Student: Which surface of the target are we looking to cover? It is an HTH myb-type domain-containing protein from Sphingomonadales.

Target: MNTETAPKEAVRKARKYCVAQKARDDRLLRCLRILEAAADEGKECPTNAYLADMLGYAAPNMASGVVSLLETMGFIKVQRGRRNRVVTIVKTGSRTAGTVTSRKPGDWTEDQDAILMDGLAEGVGFTEIGRIVHKSKHACISRFNKLAAEMGEQAI

Starting binder: SDREEVERIYRGMKRRFKKMEKRVEKLKKQLKKSDDSMVIALELALVLQSLAGVKEIIEDLRKALE

The two are predicted to dock like this:
């Protein structure tokens, strides 16, 4: 069993923080550059599998997290369709190629889905999430179950 | 010797903090020259978040030297 003294623990934390933070920052910056280039050239939004490869991730879902964080920070907007997505670079308005259909009233938008999943990750309950996205608690639970099942079927 | 190592790391982290402050000022100037660069704005936001984290680590190291 490893037992650390307080000075040794402080040094280890300092080293771990600097390495982990730089790796995270580098991935965010690189992902934004890739998305901006695709948007500027009018190309289709890169898949999560492609982004994971370019960012050095083993799994596409980790790239999805980087895209979501860029969106949460306000640098991009993401319109998610059933089988594709369109990314808009907020500052320039440039967009990746393709279109997504508007959802019917009562359907969940990509923004509502992101609020649901991010809120649950932060420990926010379904009732409060429902207040934010204007859906019942039961609708939120049902949507979560559907999204969890779909994540197992798609890499985007 | 353990104390000497902590002091060395402490001083190194303080130097890193000062470099990051200079980087913030450089990025602010670059952002003014390139209004439309989202990458510069993202880097600035990330460095500012990292400054807060580094300051916490400096305080932890300072307490370890007491």
């Amino acid at each position: 069993m490893n037992t650390e003294t307080a000075p040794k623990e402080a040094v280890r934390k300092a080293r771990k923080y600097c390495v982990a933070q730089k790796a995270r920052d580098d991935r965010l910056l690189r992902c934004l550059r890739i998305l901006e280039a695709a948007a500027d050239e009018g190309k289709e939004c890169p898949t999560n599998a492609y982004l994971a490869d370019m960012l050095g991730y083993a799994a596409p879902n980790m790239a999805s997290g980087v895209v979501s964080l860029l969106e949460t920070m306000g640098f991009i907007k993401v319109q998610r369709g059933r089988r594709n997505r369109v990314v808009t670079i907020v500052k320039t308005g440039s967009r990746t190629a393709g279109t997504v259909t508007s959802r019917k009233p009562g359907d969940w938008t990509e923004d509502q889905d992101a609020i649901l999943m991010d809120g649950l990750a932060e420990g926010v309950g379904f009732t409060e999430i429902g207040r934010i996205v204007h859906k019942s608690k039961h609708a939120c639970i049902s949507r979560f179950n559907k999204l969890a099942a779909e994540m197992g079927e798609q890499a985007i | 010797s353990d104390r000497e190592e902590v002091e060395r790391i402490y001083r190194g982290m303080k130097r890193r903090f000062k470099k990051m402050e200079k980087r913030v000022e450089k990025l602010k100037k670059q952002l003014k020259k390139s209004d439309d660069s989202m990458v510069i704005a993202l880097e600035l936001a990330l460095v500012l978040q990292s400054l807060a984290g580094v300051k916490e680590i400096i305080e932890d190291l300072r307490k370890a030297l007491e």

Tutor: A mostly helical face near its N-terminus and an adjoining patch, though the two-helix starting binder has no reliable placement. All structures and outcomes here are unverified predictions from a structural model.

Student: Each step mutates the reference, our best binder so far. Do V39F, L42E, A45P and L61G weaken binding?

Tutor: Yes, it is predicted to be weaker. Neither design docks convincingly, so contacts cannot explain it. Proline and glycine may destabilize the second helix, which carries all four.

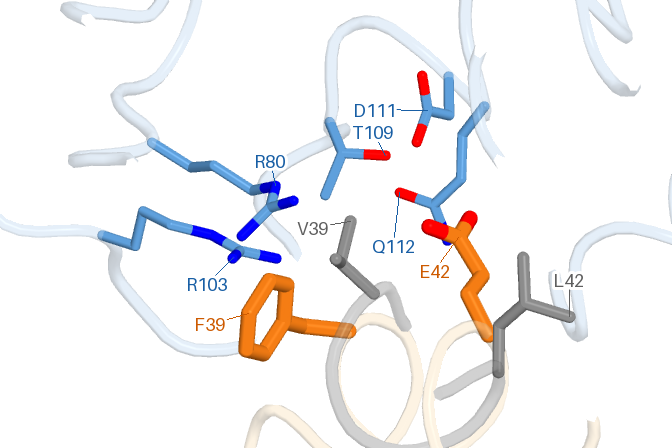
L42E and V39F, superposed near target Arg80, Arg103 and Asp111, with old side chains gray, new ones orange and target residues blue. Dashes in these pictures mark polar contacts in a single prediction; some don't hold up in repeat predictions, and the text doesn't count them.

Student: Does R16D cost us any binding?

Tutor: No, predicted binding holds about level. The charge reverses on the first helix, but placement stays uncertain.

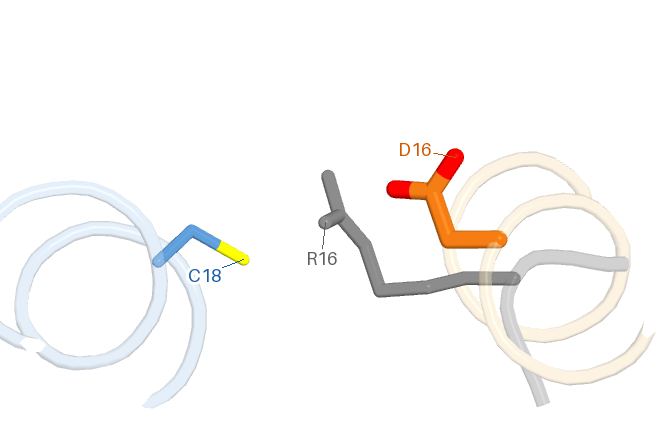
R16D beside target Cys18.

Student: Up, down or flat for R16I, E43F, L46A and G53K?

Tutor: Down, in the model. Two charged side chains turn hydrophobic, a leucine shrinks and a lysine appears, with no dependable contacts to show which matters.

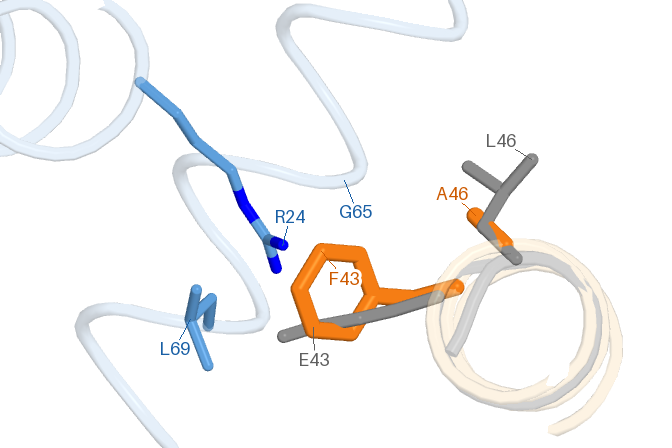
L46A and E43F, superposed near target Arg24, Gly65 and Leu69.

Student: I'm thinking about I9V, L42V, L46F and I57V. Worth it?

Tutor: Probably not; binding is predicted to fall. These swaps resize hydrophobic side chains, but no settled interface emerges to explain the drop.

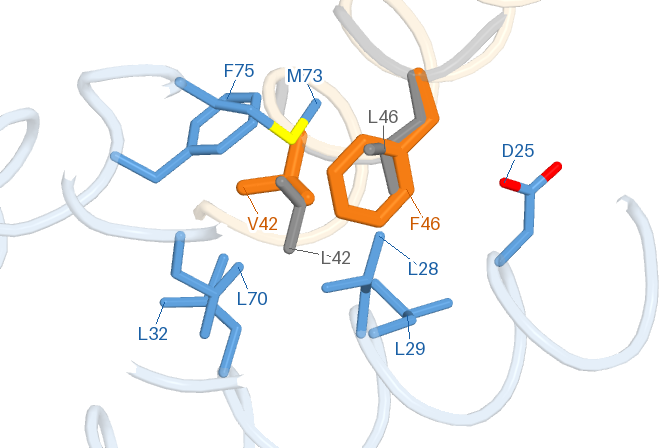
L42V and L46F, superposed near target Leu28, Leu29 and Leu32.

Student: With V6F, D36E, L42S and A45W, does it hold on as well?

Tutor: No, it is expected to hold less well. The binder gains two aromatics and loses a leucine, still without a clear position. The start remains the reference.

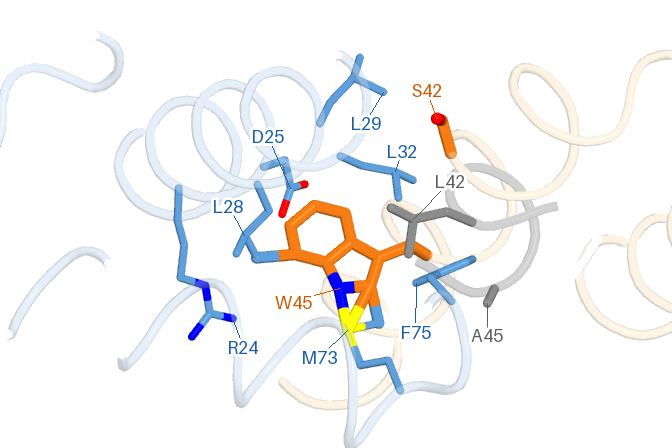
L42S and A45W near target Leu28, Met73 and Phe75.

Student: Does M38T make it a weaker binder?

Tutor: No, a far stronger one is predicted, and it becomes the reference. The binder now docks convincingly, with Thr38, early in its second helix, against target Leu32, Ile89 and Lys91. Short, branched threonine probably fits where methionine was too long. Nearby, binder Leu42 nestles among target Leu28, Leu29, Leu32, Leu70, Met73 and Phe75.

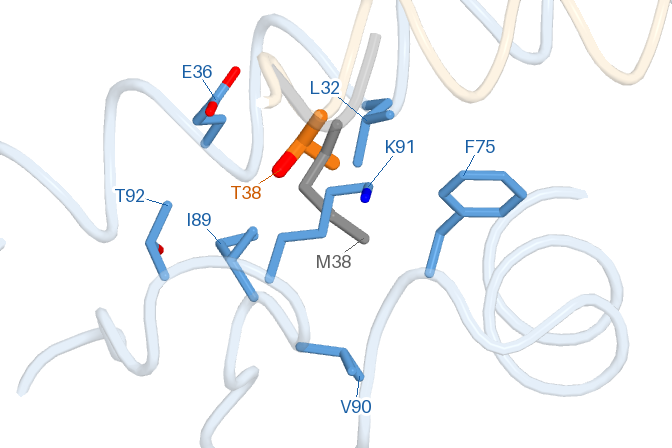
M38T among target Leu32, Ile89 and Lys91.

Student: Is there a binding cost to S50A?

Tutor: None to speak of in the prediction. Binder Ser50 had a backbone hydrogen bond to target Tyr17, whereas alanine only grazes Tyr17 and Gln21. Binder Val54 also leaves that tyrosine, so these contacts seem dispensable. The reference stays.

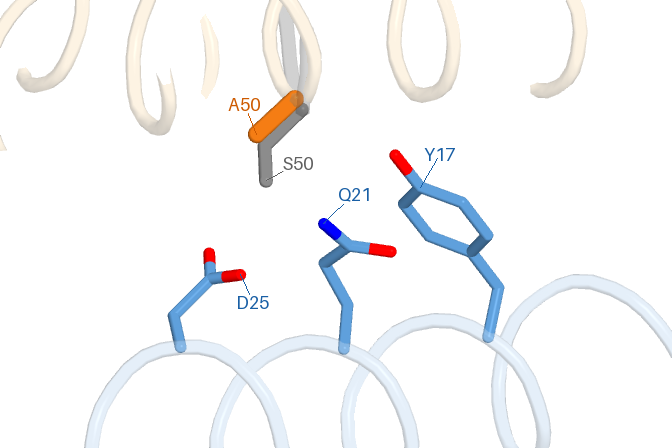
S50A near target Tyr17, Gln21 and Asp25.

Student: Which way does A41K move binding?

Tutor: Sharply down, by prediction. Alanine only brushed target Phe75. Lysine presses against it, but binder Thr38 loses target Lys91, and distant binder Leu61 loses target Val11. The long side chain may shift the whole helix, and its charge could clash with Lys91.

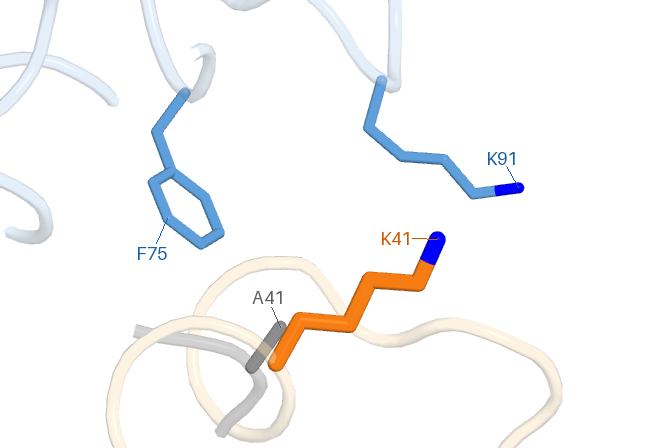
A41K beside target Phe75 and Lys91.

Student: Are T38F, L42W, D60M and L61I worth making?

Tutor: Probably not; a large loss is predicted, and the docking becomes unreliable. Binder Leu61 lay against target Ala10 and Val11, while Asp60 hardly reached Ala10. I suspect the big rings crowd the sites Thr38 and Leu42 filled, though no mutation is isolated.

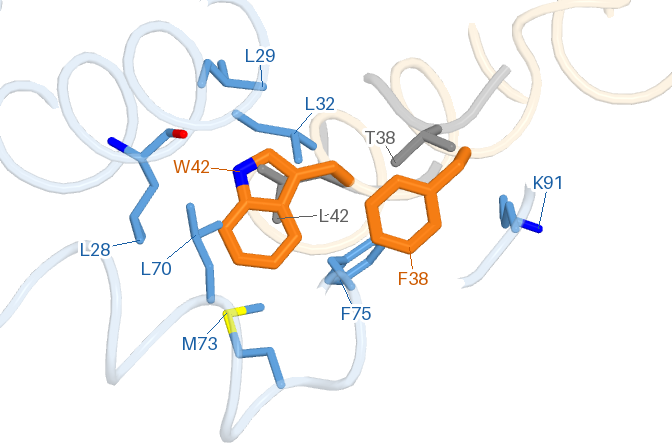
L42W and T38F, superposed near target Leu32, Phe75 and Lys91.

Student: Does binding hold up with D36N, V39K, S50H and G53F?

Tutor: No, the modelled grip weakens. Binder His50 hydrogen-bonds to target Asp25, and Phe53 meets target Lys13 and Tyr17. But position 39 gives up target Leu32 and Arg33, Asn36 has no steady partner, and the first helix leaves target Cys18. Lysine may suit the spot beside Arg33 poorly, but the blame cannot be separated.

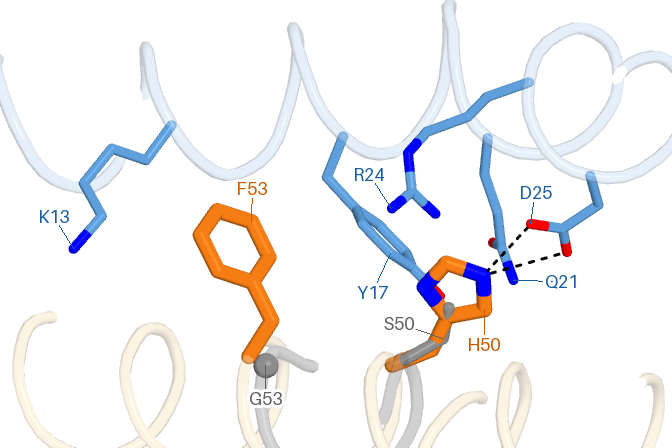
S50H and G53F near target Lys13, Tyr17 and Asp25.

Student: Do V39K, L42M, I57W and A64F weaken it?

Tutor: Yes, greatly, in the prediction, with no trustworthy placement left. Besides altering binder Val39 and Leu42, they enlarge Ile57, which rested on target Ala14 and Tyr17, and Ala64, which met target Pro7. Those close fits may leave little room for rings.

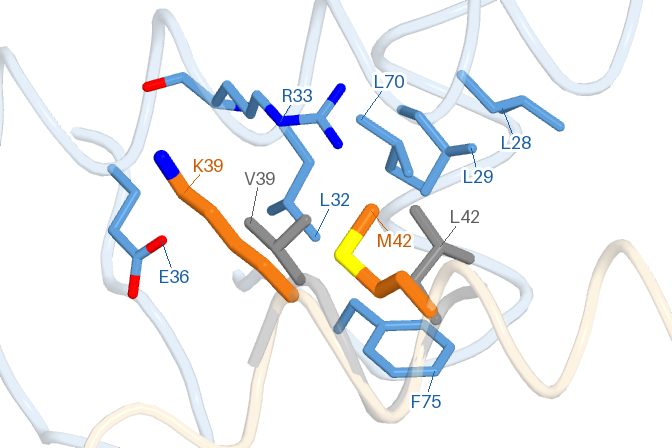
L42M and V39K, superposed near target Leu29, Leu32 and Arg33.

Student: Do we pay anything for V6N, R16G, T38Y and V39T?

Tutor: Yes, much of the predicted binding, along with any clear docking. All four positions touched the target, including binder Val6 at target Pro7 and Val11, and binder Arg16 at target Cys18. Tyrosine may be too large at 38, but it has three companions here.

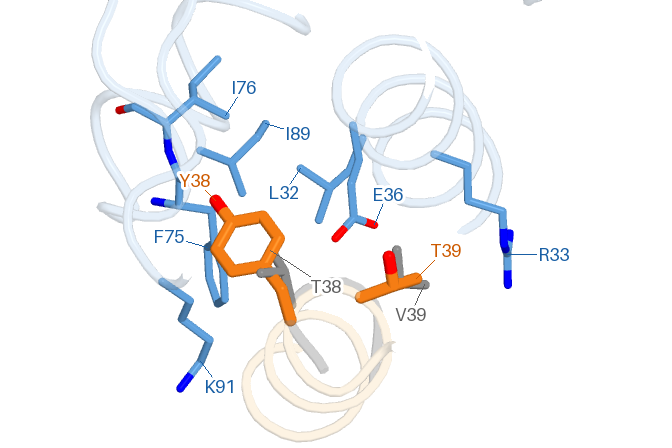
T38Y and V39T, superposed near target Leu32, Ile89 and Lys91.

Student: And L42R: up, down or flat?

Tutor: Far down, the model says. Leucine filled the target's hydrophobic pocket around Leu28, Leu32 and Phe75; with arginine, no credible complex forms. Burying a charge there is probably too costly.

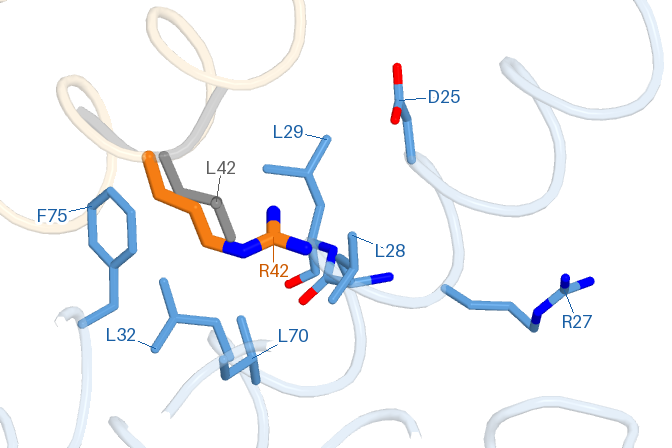
L42R, superposed near target Leu28, Leu32 and Phe75.

Student: Is V39F worthwhile alone?

Tutor: Probably not; binding is expected to drop. Phenylalanine keeps valine's contacts with target Leu32 and Arg33 and adds Glu36, while binder Gln49 gains a hydrogen bond to target Arg24. However, binder Thr38, Leu42 and Glu43 lose target Ile89, Leu28 and Leu29, respectively, and binder Asp36 nears the like-charged target Glu36. The ring seems to pry the helix from its seat.

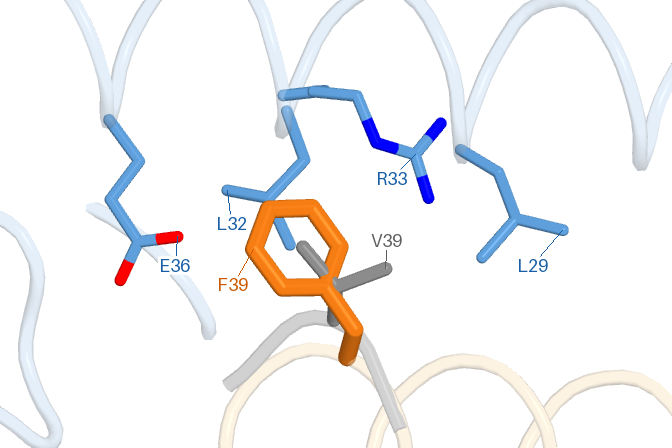
V39F beside target Leu32, Arg33 and Glu36.

Student: Does a variant with I9T and D36N hold on as well as before?

Tutor: Yes, even better by prediction, so it is the new reference. Binder Thr9 keeps isoleucine's contact with target Val11, and binder Glu5 joins it. In the binder's loop, Asn36 rests on target Lys91, which aspartate only skimmed. Removing a negative charge near target Glu36 may help, but D36N also appeared in a weaker combination, and neither mutation is tested alone.

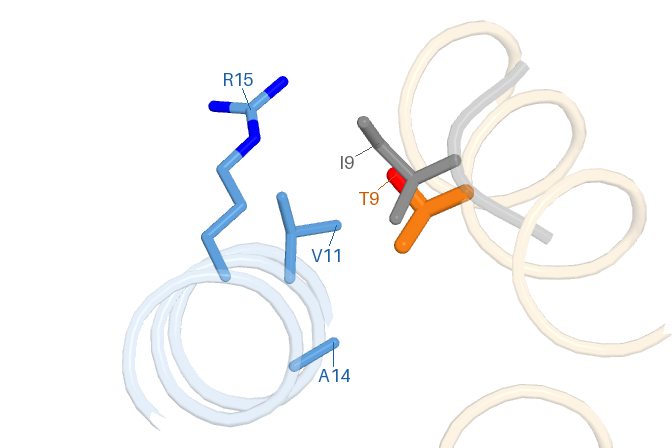
I9T near target Val11, Ala14 and Arg15.

Student: Is it weaker with K19G, K28E, V39I and S50N?

Tutor: No, it is predicted to be stronger, and becomes the reference. Binder Asn50 hydrogen-bonds to target Asp25, which serine scarcely reached. Ile39 retains target Leu32 and Arg33, and binder Asp35 gains a backbone hydrogen bond to target Lys91. Positions 19 and 28 have no steady target contact before or after. The new bonds may help, though His50 also reached Asp25 in a weaker variant.

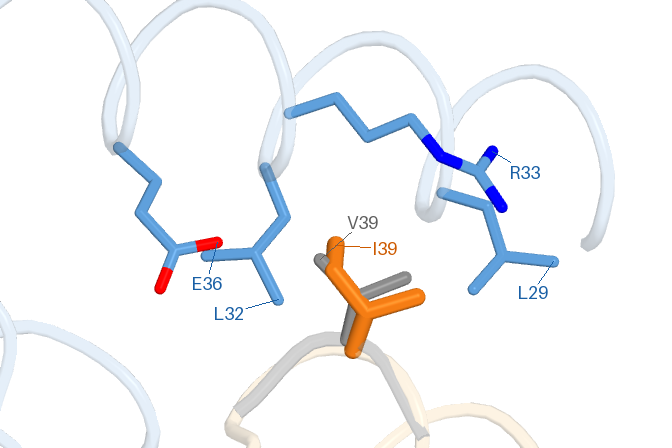
V39I near target Leu29, Leu32 and Arg33.

Student: Does V6A cost any binding?

Tutor: No, computed binding is about the same. Alanine keeps target Pro7 but loses Val11, and binder Asp2 loses its salt bridge to target Lys8. This edge seems forgiving. The reference stays.

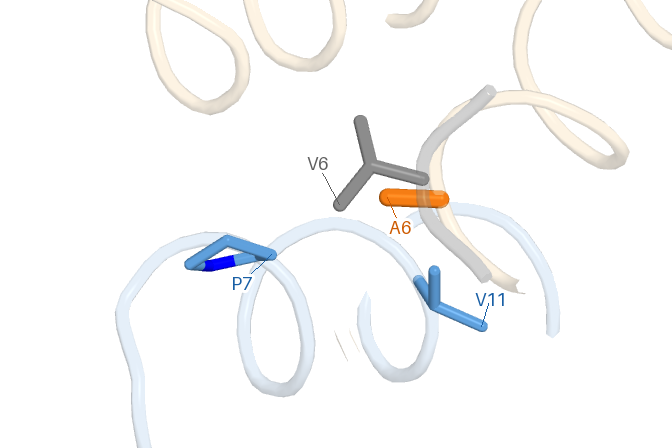
V6A beside target Pro7 and Val11.

Student: So which design is best overall?

Tutor: The one carrying I9T, K19G, K28E, D36N, M38T, V39I and S50N. It has a confident modelled interface and is predicted to bind far better than the start.

Final binder: SDREEVERTYRGMKRRFKGMEKRVEKLEKQLKKSDNSTIIALELALVLQNLAGVKEIIEDLRKALE

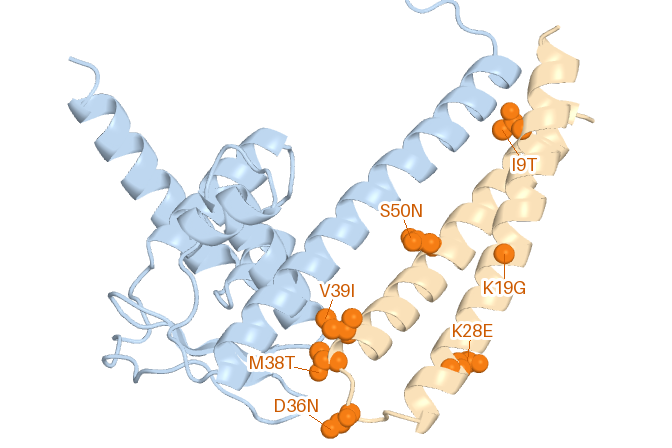
The final complex, with the target pale blue, the binder pale orange and side chains that differ from the start as orange spheres.

Student: What does this target want from a binder?

Tutor: The predictions favor leucine at binder position 42 in the hydrophobic pocket, flanked by compact side chains: threonine at 38, valine or isoleucine at 39, and alanine at 41. Binder Leu46 covers target Asp25 and Leu29, while Ile57 and Leu61 lie along the target's first helix. Asn50 pairing with target Asp25, and binder Glu5 with target Arg15, are plausible polar supports, though their contributions are untested alone. The predictions disfavor arginine at 42, lysine at 41, phenylalanine at 39, and methionine or probably other bulky residues at 38. Extra contacts seem to help little if they disturb that central fit.